# Edits to a minibinder against Bacteroides fragilis RimM

The target is ribosome maturation factor RimM from Bacteroides fragilis.

Target sequence: MIKREDVYKIGLFNKPHGIHGELSFTFTDDIFDRADCDYLICRLDDIFVPFFIEEYRFRSDSTALVKLEGVDTAERARMFTNVEVYFPVKHAEEAGPGELSWDFFVGFRVEDVRHGALGKVTDVDTSTVNTLFVVDRDGDELLIPAQEELIAGIDQKHKIITVDLPEGLLSLDECDDEES

Starting binder sequence: GVDYDKVDEAHRLVRYRIANPDEDPEELRREAKRLAREALGDRPRDEVDFFFERLERFYARTLEIYN

All structures here are computed, and every effect on binding is a prediction rather than a measurement.

## F51V + Y66W

F51V + Y66W is predicted to weaken binding relative to the starting binder, which remains the working design. Binder F51 rests against target L44, F51 and M79, whereas the smaller valine reaches only target V49. W66 adds target P88 but loses the tyrosine's hydrogen bonds to target M1 and Y39. Either edit could be responsible.

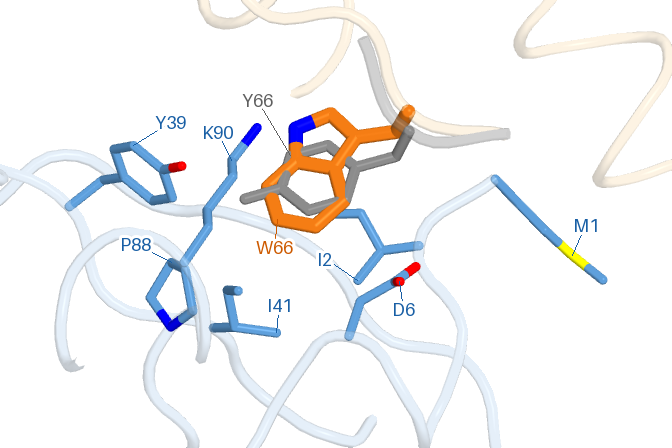
Y66W among target M1, I2, D6, Y39, P88 and K90, with the old side chain gray, the new one orange and target residues blue. Only one of the repeated predictions is pictured each time, with dashes for its possible hydrogen bonds; a bond that most other predictions lack is treated as absent in the text.

## D22G + L55T

With D22G + L55T introduced, predicted affinity holds steady, and the edits are not kept. Binder position 22 lies in a loop with no lasting target contact. In helix 3, L55 lies against target P50, which threonine only grazes, suggesting that this contact contributes little.

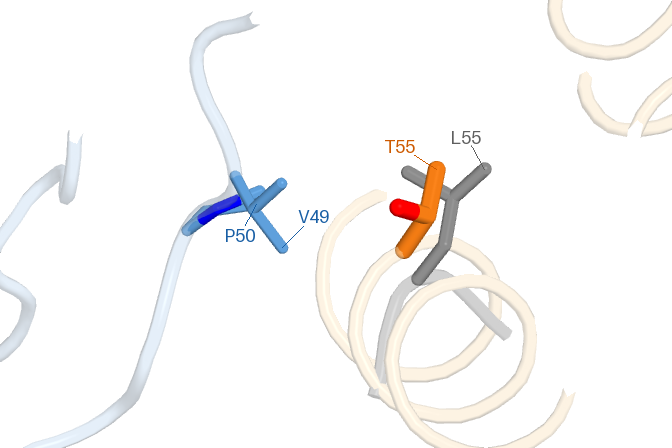
L55T beside target V49 and P50.

## V7I + H11L

The V7I + H11L mutant is modelled to bind about as well as the working design, which stays. Both helix 1 positions touch target M1 before and after, consistent with methionine accepting various nonpolar neighbours.

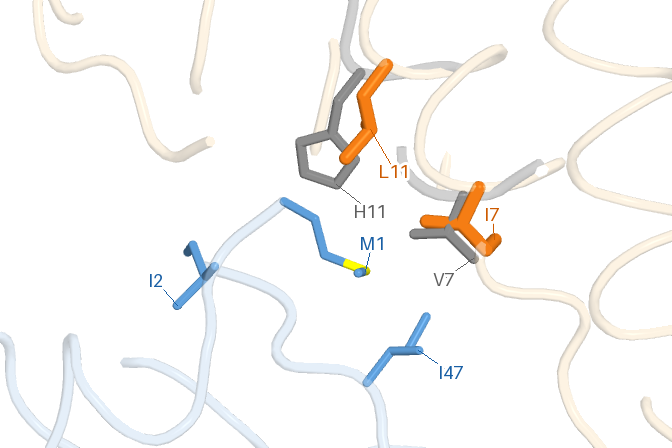
V7I + H11L near target M1, I2 and I47.

## H11N + N20D + R54N

The H11N + N20D + R54N mutant is expected to bind about as strongly as the working design and is set aside. Binder N11 still meets target M1, and position 20 stays off the interface. N54 retains contact with target F51 but lacks the arginine's hydrogen bond to the target E69 backbone, which appears dispensable.

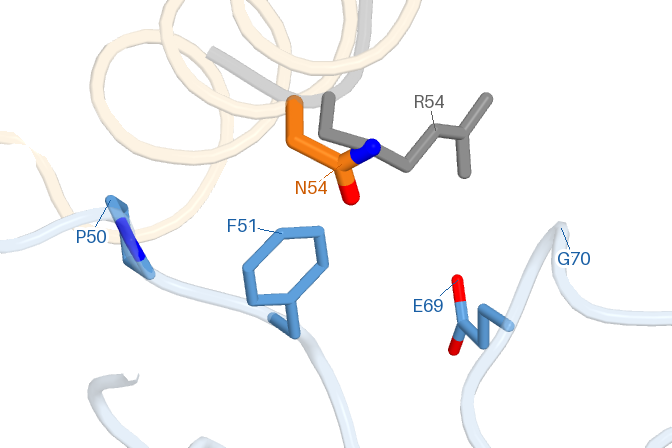
R54N with target P50, F51, E69 and G70.

## R61T + Y66F

For R61T + Y66F, computed affinity stays level, and neither edit is adopted. Binder T61 still touches target F52 but cannot form the arginine's salt bridges to target D38 and E69. F66 gives up the tyrosine's hydrogen bonds and merely brushes target K90. The contacts do not explain why these losses cost so little.

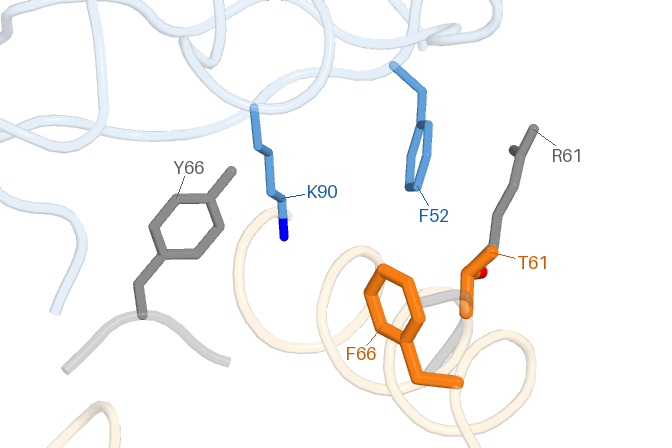
R61T + Y66F near target F52 and K90, with the old binder overlaid on the new pose.

## E64K + N67D

Modelled in complex with the target, E64K + N67D seems no different as a binder and is not retained. The charge reversal at binder position 64 removes a salt bridge to target K90 and hydrogen bonds to target Y39 and H91. D67 loses a backbone hydrogen bond to target K3. These links from the binder's tail apparently add little in this arrangement.

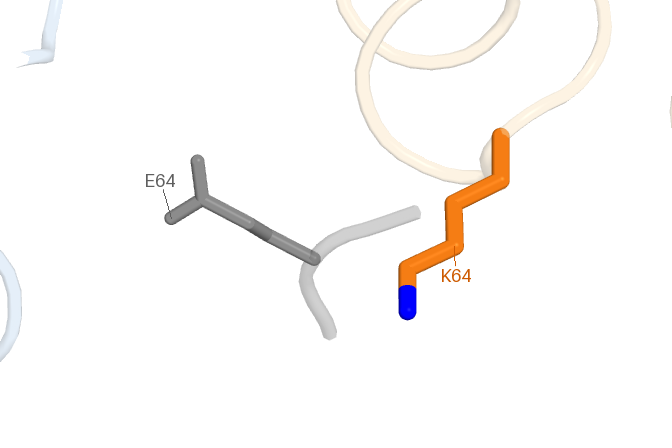
E64K, with the old binder overlaid on the new pose and no target residue close enough to draw.

## L40V + R43H + E64K

L40V + R43H + E64K leaves predicted binding essentially unchanged, so the working design stands. The shorter binder V40 scarcely reaches target I47, and H43 replaces a salt bridge to target D45 with a hydrogen bond. K64 again makes no stable contact, supporting the inference that E64 is not essential.

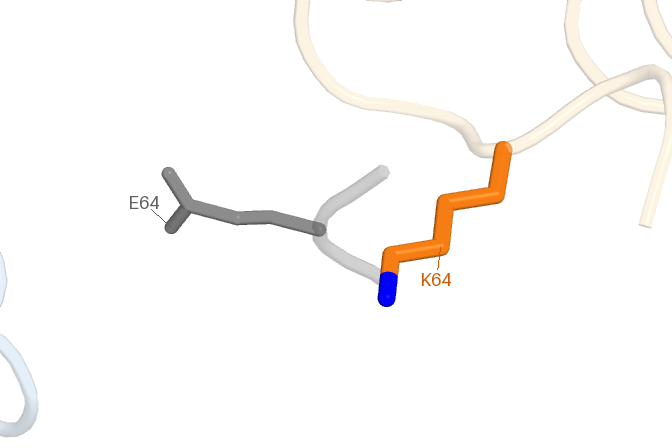
E64K in an overlay of the old binder on the new pose, with no target residue in drawing range.

## V2R + Y66I

With V2R + Y66I introduced, predicted affinity falls, and both edits are dropped. Binder R2 gains contact with target I47 and a hydrogen bond to the target D45 backbone. I66 keeps only target I2, losing target M1, D6, Y39 and K90. Removing the broad aromatic ring is a plausible cause, although V2R may also contribute.

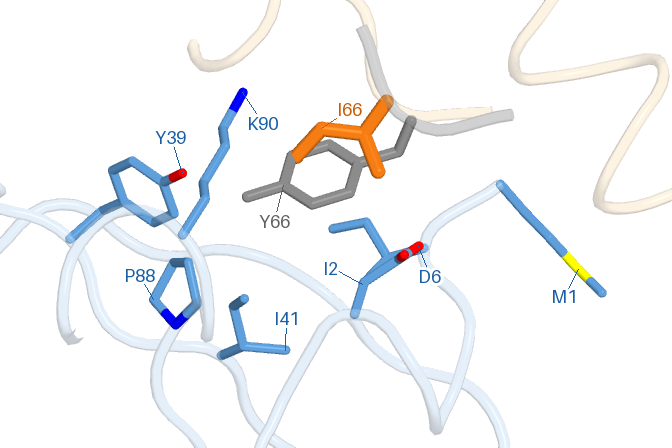
Y66I among target M1, I2, D6, Y39 and K90.

## Y4S + D8I

Y4S + D8I is predicted to be a worse binder than the working design and is discarded. In helix 1, Y4 spans target M1 and I47, while the small serine only skims the methionine. I8 exchanges a hydrogen bond to the target M1 backbone for nonpolar contact. Reduced cover of this hydrophobic patch may account for the decline.

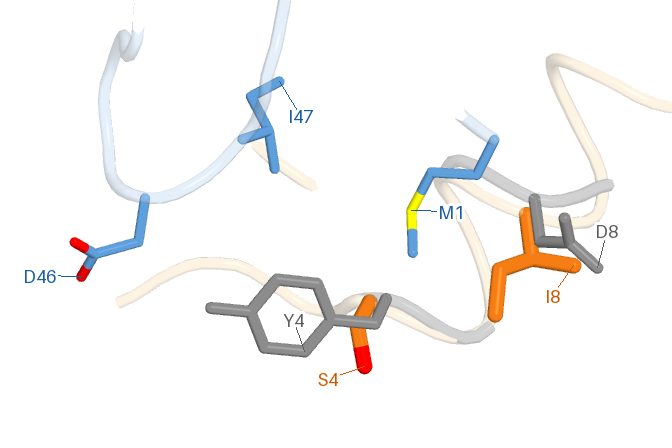
Y4S + D8I near target M1, D46 and I47.

## E9A + P44D

The E9A + P44D mutant is computed to bind far less strongly than the working design and is rejected. Neither original binder residue has a steady target contact, and the mutant cannot be placed reliably, so contacts offer no explanation. One possibility is that the rigid P44 shapes the loop leading into helix 3.

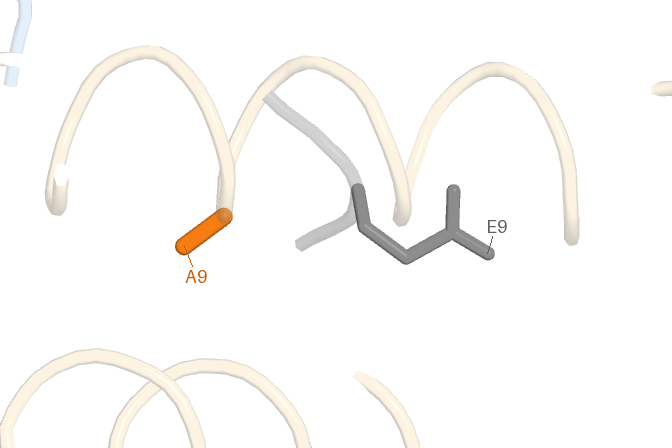
E9A, with the old binder superimposed on the new pose and no target residue near enough to show.

## D8W + F58W

For D8W + F58W, predicted affinity falls slightly, and the working design is unchanged. Binder W8 touches target M1 without the aspartate's hydrogen bond. W58 keeps target Y39, P50 and F52 and adds target I2, but binder Y4 loses target M1 and binder L55 loses target P50. The bulkier rings may disturb their neighbours.

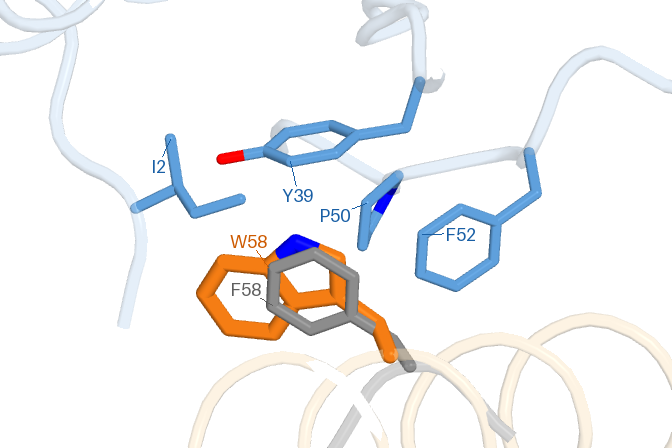
F58W with target I2, Y39, P50 and F52.

## V7R + Y66V

In the modelled complex, V7R + Y66V appears to be a weaker binder and is not kept. Binder R7 reaches target M1 and I47, while Y4 loses both. V66 holds none of the tyrosine's contacts. Displacement of Y4 and loss of the ring at position 66 are both plausible causes.

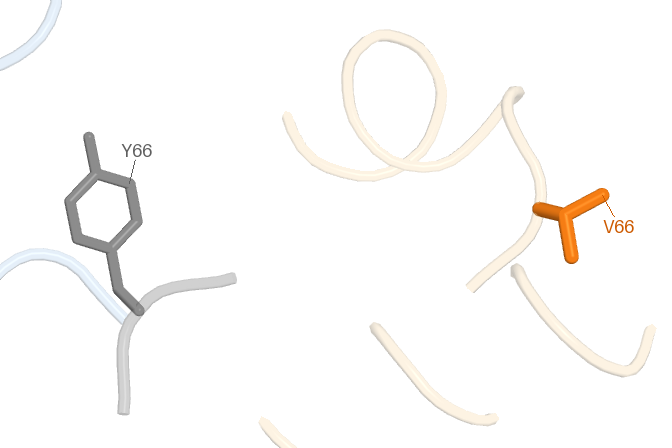
Y66V, with the old binder laid over the new pose and no target residue close enough to draw.

## F50Q + N67W

F50Q + N67W is predicted to leave binding about the same and is not carried forward. In helix 3, F50 contacts target F51, G70, V71, R76, M79 and F80, whereas glutamine just grazes target R76. W67 loses the backbone hydrogen bond to target K3 and hardly meets target M1. The contacts do not account for this tolerance.

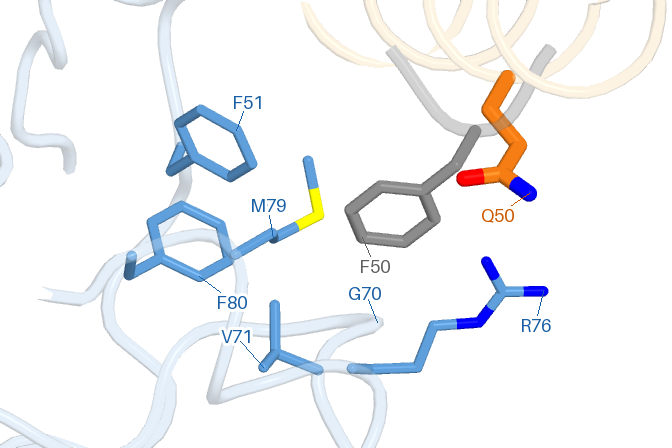
F50Q among target F51, G70, V71, R76, M79 and F80.

## A36F + F51L

With A36F + F51L introduced, predicted affinity rises, and this mutant becomes the working design. In helix 2, A36 has no steady target contact, but phenylalanine reaches target I47. Binder L51 preserves the contacts with target L44, F51 and M79 that valine loses. Added hydrophobic burial of target I47 is a likely benefit, though neither edit is tested alone.

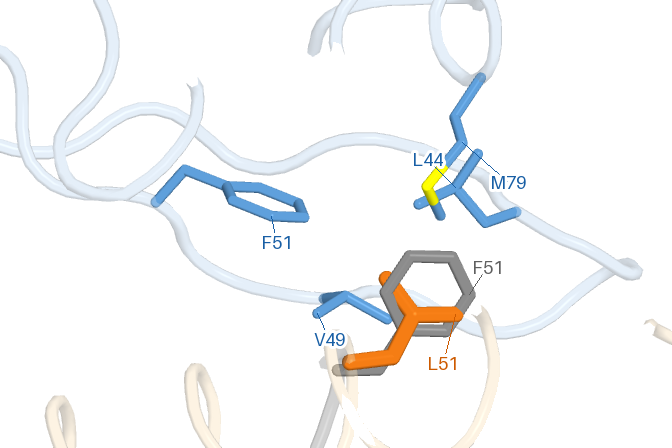
Binder F51L with target L44, V49, F51 and M79.

## D46E + E47R

The D46E + E47R mutant is predicted to be a slightly better binder than the working design and replaces it. At the start of helix 3, E46 maintains the salt bridge to target R76. R47 keeps contact with target M79 and adds a salt bridge to target D45. A positive charge probably suits this acidic target loop better than a negative one.

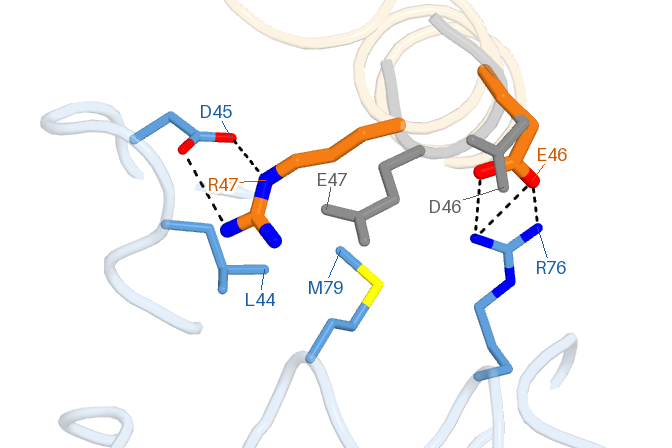
D46E + E47R near target L44, D45, R76 and M79.

## Y4M + L51R

The Y4M + L51R mutant is expected to bind far less strongly than the working design and is rejected. Beforehand, binder Y4 contacts target M1, I47 and the D46 backbone, and binder L51 sits against target L44 and V49. The mutant has no dependable modelled position. Burying a charge among those nonpolar residues would plausibly be costly, and losing Y4 may add to the penalty.

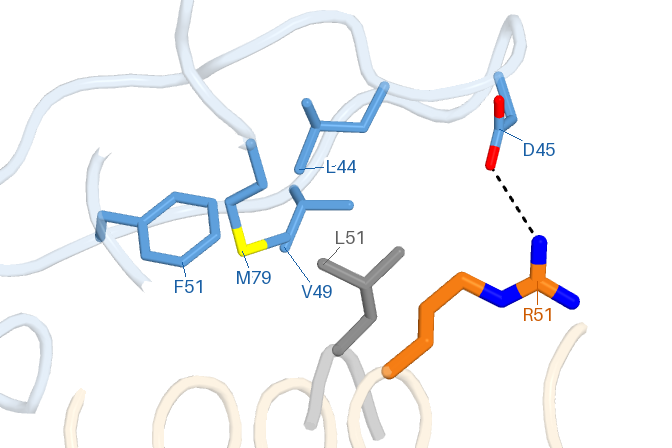
L51R with target L44, D45, V49, F51 and M79.

## L55V + I65E + Y66F

For L55V + I65E + Y66F, computed affinity rises, and all three edits enter the working design. Binder I65 only brushes target K90, whereas glutamate forms a salt bridge and a backbone hydrogen bond with it, plus hydrogen bonds to target Y39 and H91. Binder E64 gives up its links to target Y39 and K90. F66 lies against target I2, D6 and Y39, and V55 has little contact with target P50. Position 65 may present a carboxylate better than position 64, but the edits are not separated.

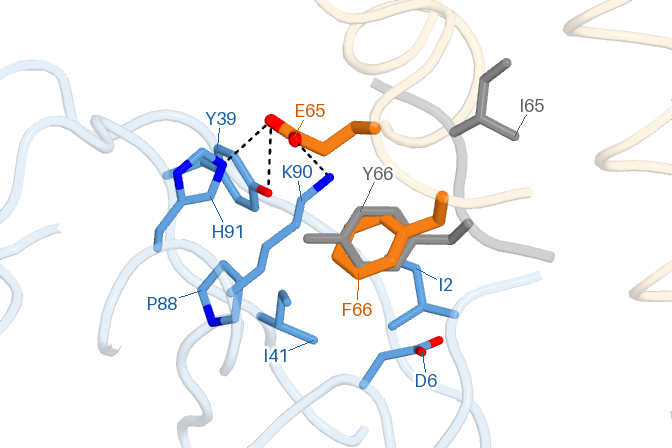
I65E + Y66F among target I2, D6, Y39, K90 and H91.

## V2R + F58V

Modelled with the target, V2R + F58V seems to bind more weakly and is dropped. Binder R2 again hydrogen bonds to the target D45 backbone. V58 keeps target P50 and F52 but no longer reaches target Y39. Valine may be too small for this largely aromatic surface, although V2R also occurs in an earlier mutant with weaker predicted binding.

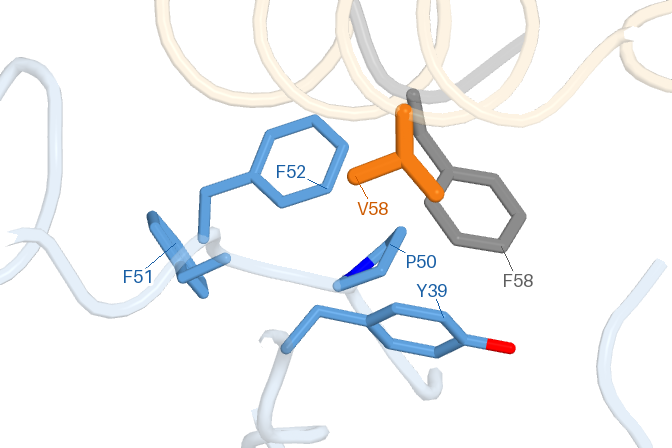
F58V with target Y39, P50, F51 and F52.

## R47M + E65Y

R47M + E65Y weakens predicted binding, and the working design stands. Binder M47 retains target M79 but loses the salt bridge to target D45. Y65 keeps only the backbone hydrogen bond to target K90, and E64 resumes its links to target Y39 and K90. The result suggests that at least one of the removed charges matters.

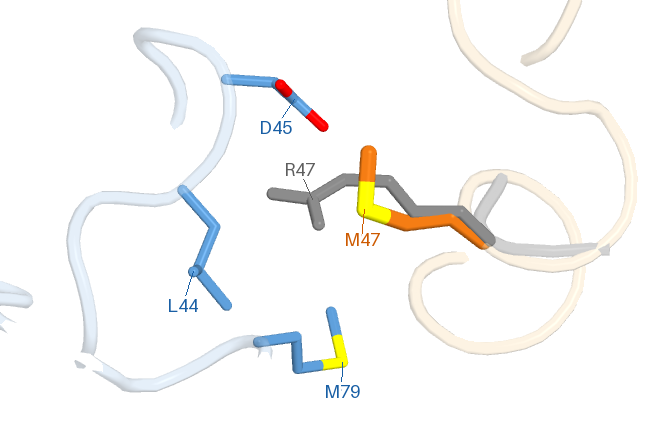
R47M near target L44, D45 and M79.

## The final design

The best design carries A36F + D46E + E47R + F51L + L55V + I65E + Y66F. It is predicted to bind far better than the starting binder, and its interface is modelled with confidence.

Final binder sequence: GVDYDKVDEAHRLVRYRIANPDEDPEELRREAKRLFREALGDRPRERVDFLFERVERFYARTLEEFN

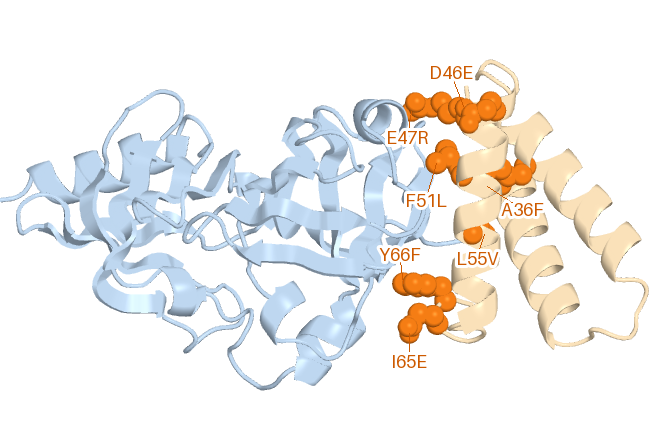
The final complex, with the target pale blue, the binder pale orange and side chains that differ from the start as orange spheres.

## What the predictions favor

Because every mutant combines edits, preferences at single positions are inferences. The predictions favor broad hydrophobic coverage: binder Y4 over target M1 and I47, binder F36 on target I47, binder L51 against target L44 and V49, and binder F58 across target Y39, P50 and F52. Phenylalanine or tyrosine suits binder position 66, near target I2.

Around these contacts, they favor complementary charges: an acid at binder position 46 for target R76, arginine at 47 for target D45, and glutamate at 65 for target K90, with hydrogen bonds to target Y39 and H91. Binder positions 50, 54, 61 and 64 appear more tolerant than their contacts suggest.

The binder changes to avoid are valine or arginine at 51, loss of the ring at 4, 58 or 66, and possibly tryptophan at 58 or 66. V2R and large nonpolar residues at 8 are also suspect, and E9A + P44D is strongly disfavored even though both positions lie outside the modelled interface.